Client: The target is a DUF6771 family protein from an unclassified Sphingomonas, possibly just one domain of it, and the binder is an antibody Fv.

Target sequence: MSPSAGTDPYDPDIIAEAILSSSGFARVGITMPDVRLRERAARDMAQTIAARLDQPPPHDSRQIVLPL

Starting design: VH: EVKLEESGAELVRPGASVTLSCAASGYTSTDLGSHWVKQPPVGGLEWIGTLFRQIGATAYNQNFKGRATLTADKSSSTAYMELRSLTSEDSAVYYCTRSFFDEDSDDEGFNLQYWGQGTSVTVSS VL: DIQMTQSPSSLSASLGGKVTITCQSSQDVNNGVGWYQHKPGKGPRLLIHYASNLGPDIPSRFSGSGSGRDYSFSISNLEPEDTATYYCLQDRYFPFTFGAGTKLELK

Predicted structure:
């Protein structure tokens, strides 16, 4: 993997941020015993990741301010 | 039909603790969470926290973290909230509410669908 | 925390009329908004979930709409039993947060 060259939407840190910023339903639901609930939660989380990957990078791609 | 029955009114002194209960009956769907909501005498509703019984996890409003503990019976449908170090600002009606997974819906939310009647807690010296 | 700015804080309306209440969230909540009716001495009642879906056994004169940060709730053909306080709630992200409420009175 080459060093950062500005924006890299496949950067694991961006994907990790998107996972952590997903809905409460998504984060809880992917661990539930009901398979249909897990699948719905996973789709919601995947939509959050996809939406984040379509965004332009923040102010500086080497610095990301995590939401609090 | 799902029904929630909350414990009776409480009159307690400052500094004490109280444990409120909420028994559920009539449900068959996957339990998404047991939630607790505060209604002070003046003002609106405030979420306290949620117990996710199926996975043994909790989420708390920061305003109540460290003072509230949400639990449930291992073998029953009863949920509990313990609230410690009570002050007069804790005098309120406390609601339990429950979410269940609706496999026929395509929404991705908890939906606080079922509510108890509320438990009044009065903290007085 | 996501702030839900609900307006108006109170309103009066005539029987048979229509009212609209709004909530604006401080962040996009992706339709994770519910609308609740609350009457004294009773637990709140879910009317609308996921921004626009009627709750079970809720009459179609209640409706919800919106997306992103902007959500609306309406009651048409107002009836005397609609006198209550109404709350929006975002339940998409922890902590769950309510709007301040709207007190509706029928004349």
């Amino acid at each position: 993997m080459s060093p950062s060259a500005g924006t890299d939407p496949y950067d694991p840190d961006i994907i990790a941020e998107a996972i952590l910023s997903s809905s409460g339903f998504a984060r809880v639901g992917i661990t539930m015993p009901d398979v249909r609930l897990r699948e719905r939660a996973a789709r919601d989380m995947a939509q959050t990741i996809a939406a984040r990957l379509d965004q332009p990078p923040p102010h500086d791609s080497r610095q990301i301010v995590l939401p609090l | 039909e799902v029904k929630l029955e909350e414990s009776g009114a409480e009159l307690v002194r400052p500094g004490a603790s109280v444990t409120l209960s909420c028994a559920a009956s009539g449900y068959t769907s996957t339990d998404l969470g047991s939630h607790w909501v505060k209604q002070p005498p003046v003002g609106g509703l405030e979420w306290i926290g949620t117990l996710f019984r199926q996975i043994g996890a909790t989420a708390y409003n920061q305003n109540f973290k460290g003072r509230a503990t949400l639990t449930a019976d291992k073998s029953s449908s009863t949920a509990y909230m313990e609230l410690r170090s009570l002050t007069s600002e804790d005098s309120a009606v406390y609601y339990c509410t429950r979410s269940f997974f609706d496999e026929d819906s395509d929404d991705e939310g908890f939906n606080l669908q079922y509510w108890g009647q509320g438990t009044s807690v009065t903290v007085s010296s | 925390d996501i702030q839900m700015t609900q307006s108006p804080s109170s309103l009066s309306a005539s029987l048979g009329g229509k009212v609209t209440i709004t909530c604006q969230s401080s962040q996009d909540v992706n339709n994770g908004v519910g609308w609740y009716q609350h009457k004294p001495g009773k637990g709140p009642r879910l009317l609308i979930h996921y921004a626009s879906n009627l709750g079970p056994d809720i009459p179609s004169r209640f409706s919800g709409s919106g997306s992103g940060r902007d959500y609306s709730f309406s009651i048409s053909n107002l009836e005397p039993e609609d006198t209550a306080t109404y709350y929006c709630l975002q339940d998409r992200y922890f902590p769950f947060t309510f709007g301040a409420g709207t007190k509706l009175e029928l004349k």

How does the design sit?

Consultant: Every structure and outcome here is a computed view of the interface, not a laboratory finding. Numbering is sequential along each chain, not by an antibody scheme. Heavy-chain CDR-H3 lies against the target's helical residues Phe25, Arg36, Leu37, Arg40 and Asp44. CDR-H1 and CDR-H2 cover target Val28, Leu37 and the stretch from Thr31 to Asp34, while light-chain CDR-L3 meets Ser22 through Gly24, plus Val28 and Asp44.

Client: What does heavy-chain E108P do, in CDR-H3?

Consultant: It is predicted to improve binding and becomes the current lead. Glu108 touches target Phe25, Arg40 and Asp44, putting its negative charge near that aspartate. Proline still rests on Phe25 and Asp44, so relief of charge repulsion is a likely reason.

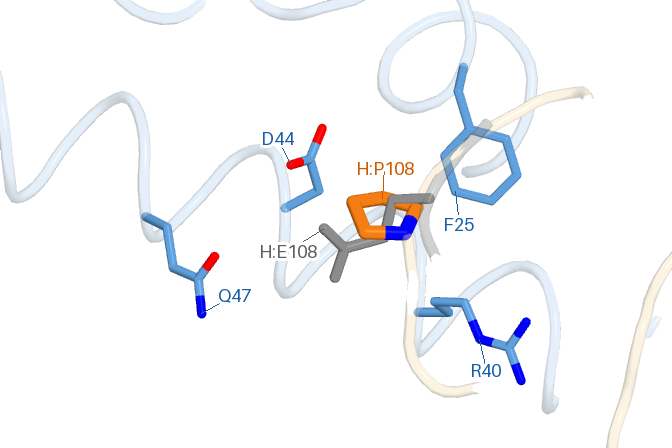
Heavy-chain E108P beside target Phe25, Arg40 and Asp44, with the old side chain gray, the new one orange and target residues blue. The close-ups each come from a single predicted structure, whose polar contacts are dashed; a bond that most other predictions lack is treated as absent in the text.

Client: And heavy-chain F101S + light-chain F94Y?

Consultant: This mutant badly underperforms the current lead in silico, with no reliable pose. In CDR-H3, Phe101 lies across target Arg36, Leu37 and Arg40, a surface serine is probably too small to cover. In CDR-L3, tyrosine adds a hydroxyl where Phe94 meets target Gly24 and Val28. Either edit could be responsible.

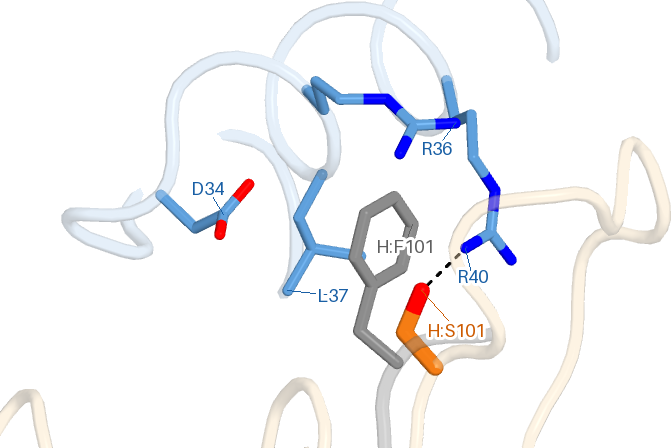
Heavy-chain F101S with target Asp34, Arg36, Leu37 and Arg40.

Client: What about heavy-chain E103P + F110Y, both in CDR-H3?

Consultant: The pair is predicted to be deleterious. Proline forfeits Glu103's salt bridge to target Arg36, although heavy-chain Asp104 forms one instead. Phe110 sits on target Gly24 and Phe25, whereas tyrosine meets Phe25 and Ala26 and hydrogen-bonds to Asp44. Heavy-chain Pro108 loses its contacts, so the new bonds may not repay the disturbance to the loop.

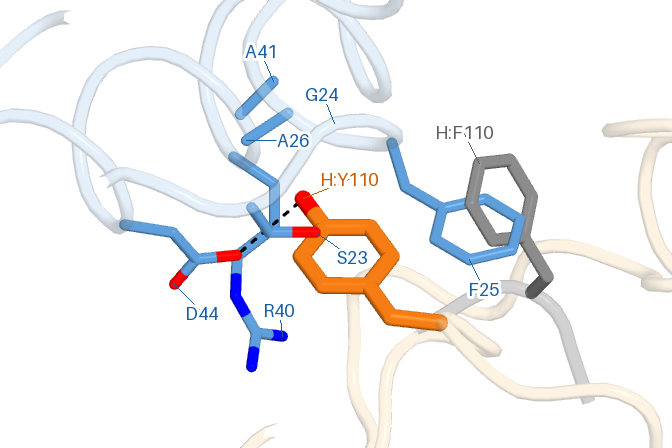
Heavy-chain F110Y with target Gly24, Phe25, Ala26 and Asp44.

Client: How does heavy-chain I55F fare, in CDR-H2?

Consultant: It is predicted to impair binding severely. Ile55 nestles against target Thr31 and Met32, and with phenylalanine no dependable pose emerges. Both side chains are hydrophobic, so I infer that the larger, flat ring does not fit.

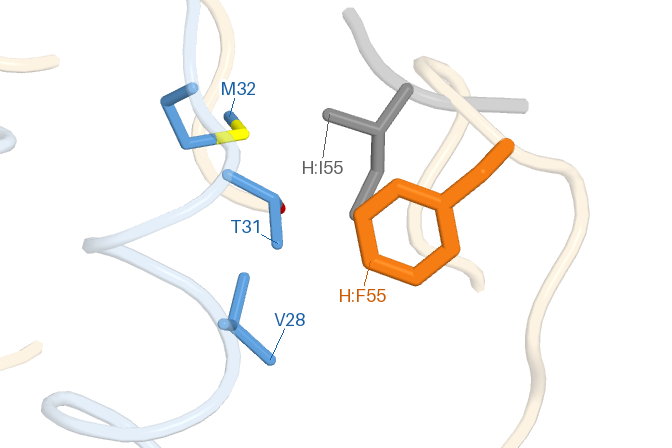
Heavy-chain I55F with target Val28, Thr31 and Met32.

Client: What happens with heavy-chain P108W?

Consultant: The mutant underperforms in silico. Tryptophan keeps proline's contacts with target Phe25 and Asp44 and adds Arg40, while heavy-chain Thr30 loses its packing against target Asp34. The bulky ring may shift the fit, though the contacts give no clear explanation.

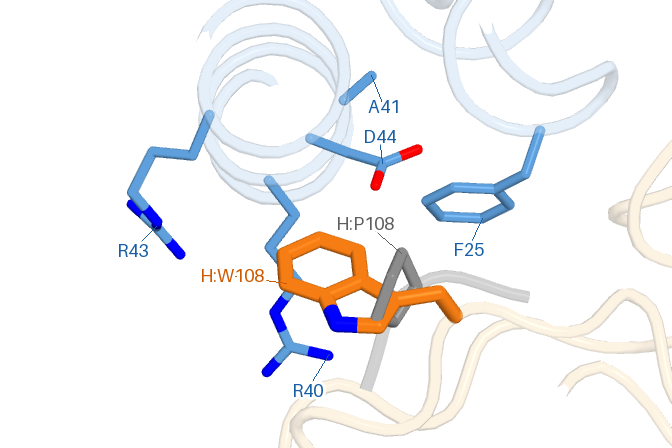
Heavy-chain P108W with target Phe25, Arg40 and Asp44.

Client: And heavy-chain Q54E, in CDR-H2?

Consultant: That is predicted to be neutral, so the current lead stays. Gln54 rests on target Pro33, and glutamate touches both Met32 and Pro33. Their similar shapes probably serve equally well against this loop, which offers the new charge no salt bridge.

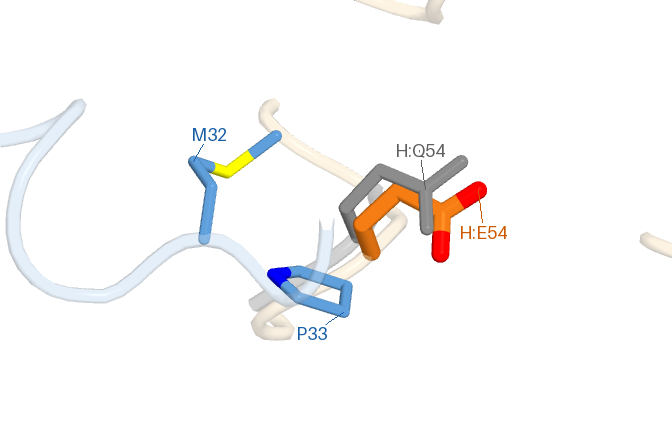
Heavy-chain Q54E with target Met32 and Pro33.

Client: What of heavy-chain F101L + F110L + light-chain R92S?

Consultant: The predicted effect is strongly deleterious, and the pose becomes uncertain. The leucines remove the aromatic rings lying on target Leu37 and Phe25. In CDR-L3, Arg92 touches target Ser23, bonds backbone to backbone with Gly24 and forms a salt bridge with Asp44, which serine cannot do. These losses cannot be weighed separately.

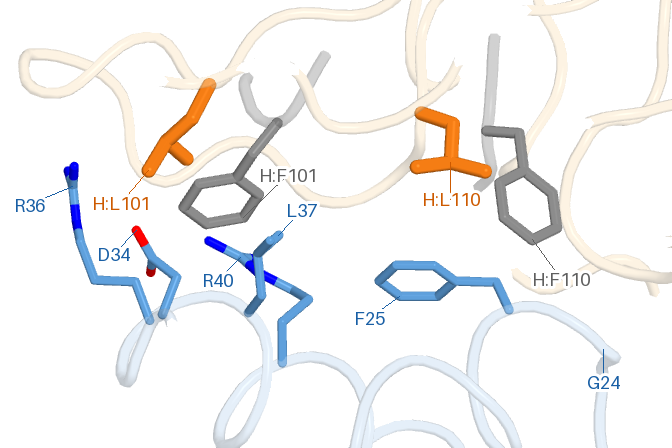
Heavy-chain F101L + F110L with target Gly24, Phe25, Arg36, Leu37 and Arg40.

Client: How about heavy-chain E103S + G109L + F110Q?

Consultant: In silico it underperforms by a wide margin, without a trustworthy pose. Serine drops the charge paired with target Arg36, leucine adds bulk where CDR-H3 Gly109 only grazes Phe25, and glutamine puts a polar group in place of the ring on Gly24 and Phe25. Any of these might contribute.

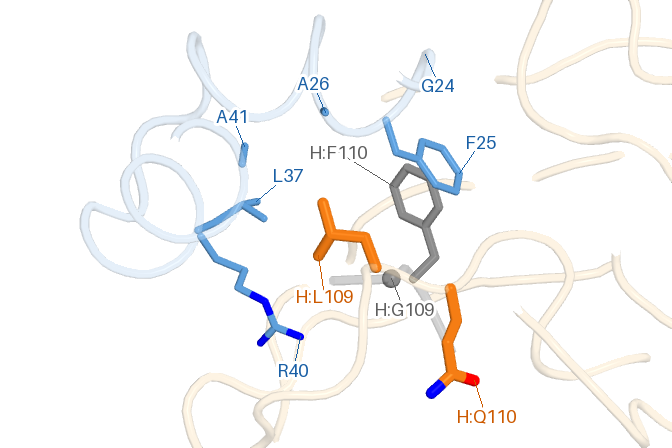
Heavy-chain G109L + F110Q with target Gly24, Phe25 and Ala26.

Client: What comes of heavy-chain P108V + light-chain G32A?

Consultant: This mutant outperforms the current lead in silico and replaces it. Valine keeps target Phe25 and Asp44 and also reaches Arg40. Heavy-chain Asp107 gains a backbone hydrogen bond to Arg40, and light-chain Arg92 gains one to Phe25. Position 32, in CDR-L1, has no consistent target contact either way. Compact, uncharged valine plausibly suits its spot, but alanine could help indirectly.

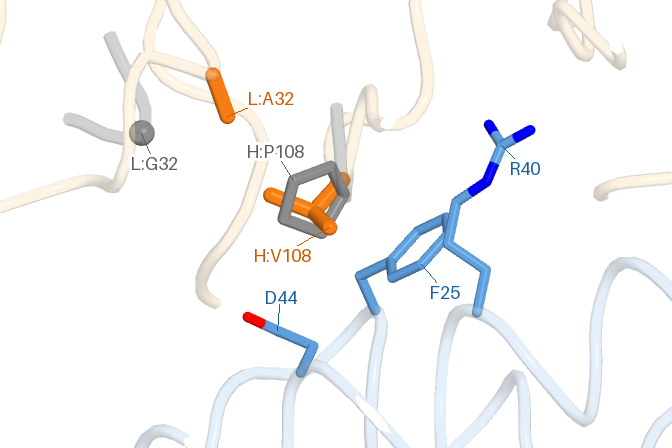
Heavy-chain P108V + light-chain G32A with target Phe25, Arg40 and Asp44.

Client: And heavy-chain D102E + G109S + light-chain Y93L?

Consultant: Together they are predicted to be beneficial and are carried forward. In CDR-H3, Glu102 keeps aspartate's backbone hydrogen bond to target Arg40, and Ser109, like glycine, just brushes Phe25. In CDR-L3, Tyr93 rests on target Ser23, while leucine only skims Ser21 through Gly24 and Arg27.

Elsewhere, heavy-chain Leu32 gains target Phe25 and Phe101 gains Asp34, while Val108 loses Arg40. Light-chain Arg92 gives up its Asp44 salt bridge and Phe25 bond, but hydrogen-bonds to the Ser21 backbone. The benefit may come from this resettling, with no single edit shown to cause it.

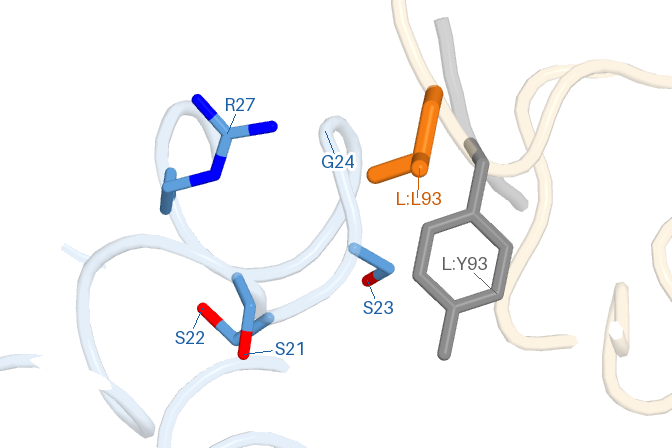
Light-chain Y93L with target Ser21, Ser22, Ser23, Gly24 and Arg27.

Client: What does heavy-chain L32W + F101Y + D106E give?

Consultant: The combination is predicted to impair binding. In CDR-H1, tryptophan extends Leu32's contacts with target Phe25 and Leu37 to Val28 and Met32. Tyr101 hydrogen-bonds to target Arg40 but loses Asp34, and CDR-H3 position 106 stays at the fringe of Arg40. Crowding is possible, but the contacts do not show the cause.

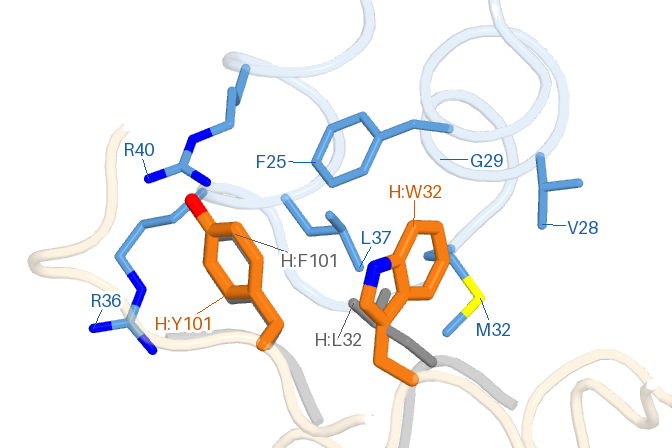
Heavy-chain F101Y + L32W with target Phe25, Val28, Met32, Leu37 and Arg40.

Client: And heavy-chain D31G + F101Y + D106E?

Consultant: It underperforms the current lead in silico. Glycine loses the faint touch of CDR-H1 Asp31 on target Met32, and Glu106 merely grazes Arg40 and Arg43. Tyr101 keeps Leu37 but loses Asp34, Arg36 and Arg40. That makes the hydroxyl a suspect, although both tyrosine mutants also carry D106E.

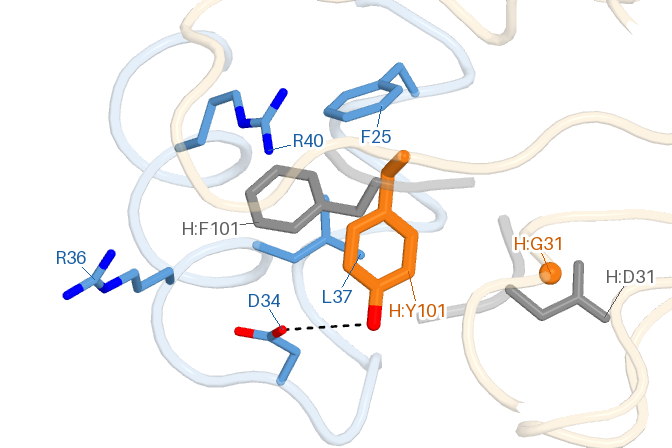
Heavy-chain F101Y + D31G with target Asp34, Arg36, Leu37 and Arg40.

Client: How does light-chain F94N do?

Consultant: It is predicted to be deleterious. Phe94 covers target Gly24 and Val28, whereas asparagine makes no lasting contact, and heavy-chain Thr30 loses its packing on Asp34. Glycine leaves an exposed patch of helix beside the valine, which probably suits a broad nonpolar ring better than a short amide.

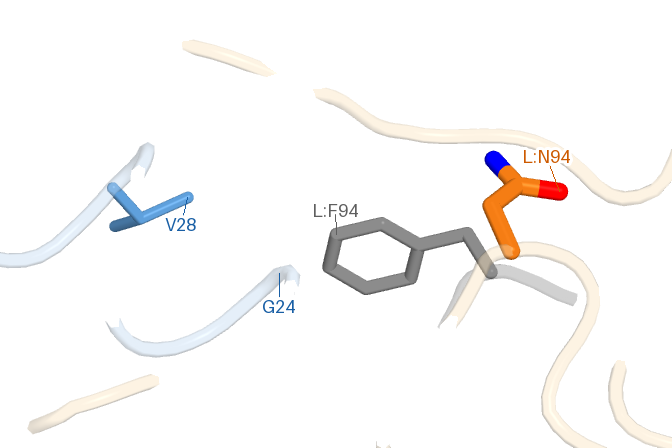
Light-chain F94N with target Gly24 and Val28.

Client: What about heavy-chain D106G?

Consultant: Predicted binding is essentially unchanged, and the edit is not kept. Both residues hardly reach target Arg40, so this side chain seems dispensable. Heavy-chain Phe101 loses Asp34 and Ser105 loses its backbone bond to Arg40, at no evident cost.

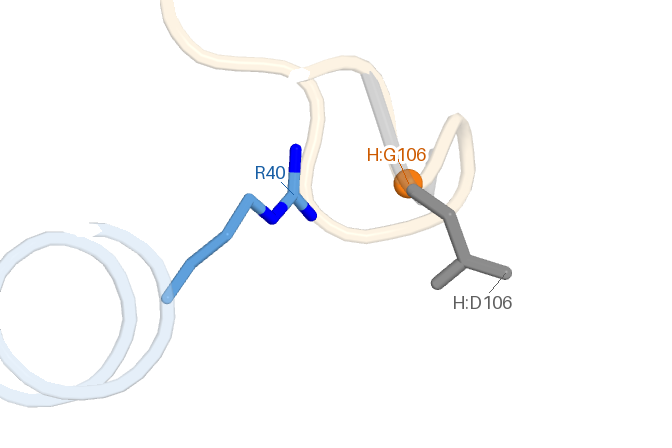
Heavy-chain D106G with target Arg40.

Client: And heavy-chain Q54L + F101E + D106Y?

Consultant: This mutant is predicted to impair binding greatly. Leu54 keeps target Met32 and Pro33, and Tyr106 remains peripheral. Glu101 retains Leu37 and forms a salt bridge with Arg40, but brings its charge near Asp34. Heavy-chain Glu102 also loses its Arg40 bond, and Glu103 its packing on Arg36. Trading the ring for an acid is the likeliest cause, though it is not isolated.

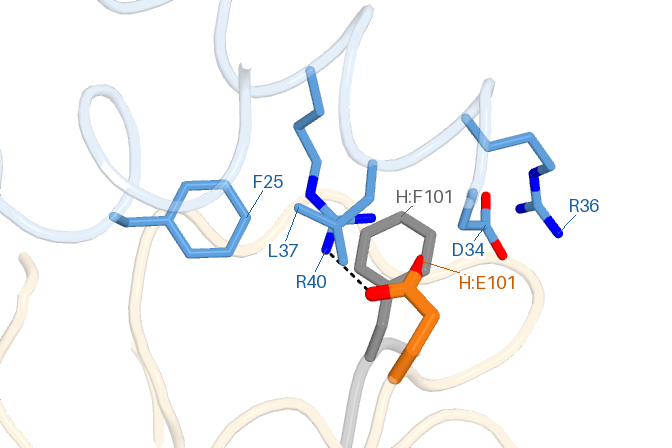
Heavy-chain F101E with target Asp34, Arg36, Leu37 and Arg40.

Client: Which design is best overall?

Consultant: The one carrying heavy-chain D102E + E108V + G109S and light-chain G32A + Y93L. It far outperforms the starting design in silico, with a confidently predicted interface.

Final design: VH: EVKLEESGAELVRPGASVTLSCAASGYTSTDLGSHWVKQPPVGGLEWIGTLFRQIGATAYNQNFKGRATLTADKSSSTAYMELRSLTSEDSAVYYCTRSFFEEDSDDVSFNLQYWGQGTSVTVSS VL: DIQMTQSPSSLSASLGGKVTITCQSSQDVNNAVGWYQHKPGKGPRLLIHYASNLGPDIPSRFSGSGSGRDYSFSISNLEPEDTATYYCLQDRLFPFTFGAGTKLELK

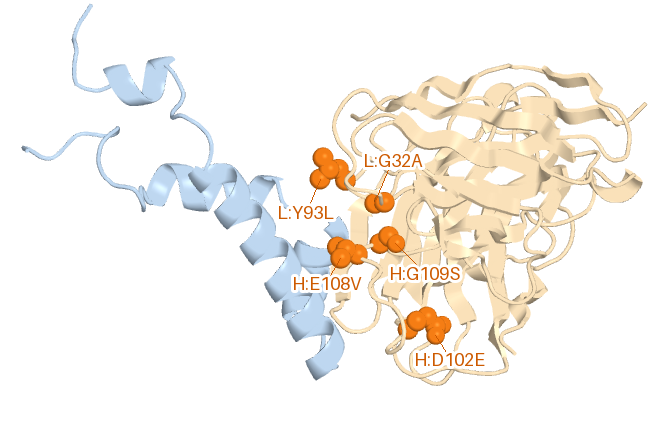
The whole final complex, with the target pale blue, the binder pale orange and side chains that differ from the start as orange spheres.

Client: So what does this target want from a binder?

Consultant: The predictions favor nonpolar cover for its helices. That means light-chain Phe94 on target Gly24 and Val28, heavy-chain Ile55 on Thr31 and Met32, and a compact, uncharged residue at heavy-chain 108, beside Phe25 and Asp44. They also favor heavy-chain Phe101 over Arg36, Leu37 and Arg40, and Phe110 over Gly24 and Phe25, although those two are only ever edited alongside other positions.

Polar contacts complete the modelled interface: heavy-chain Glu103 pairs with target Arg36, the CDR-H3 backbone bonds to Arg40, heavy-chain Thr30 bonds to Asp34, and light-chain Arg92 holds Ser21 and Gly24. Heavy-chain 54 accepts glutamate and 106 accepts glycine. The predictions argue against large rings at heavy-chain 55 or 108, a small polar residue at light-chain 94, and acids at heavy-chain 108 or, less certainly, 101, where they face the target's aspartates.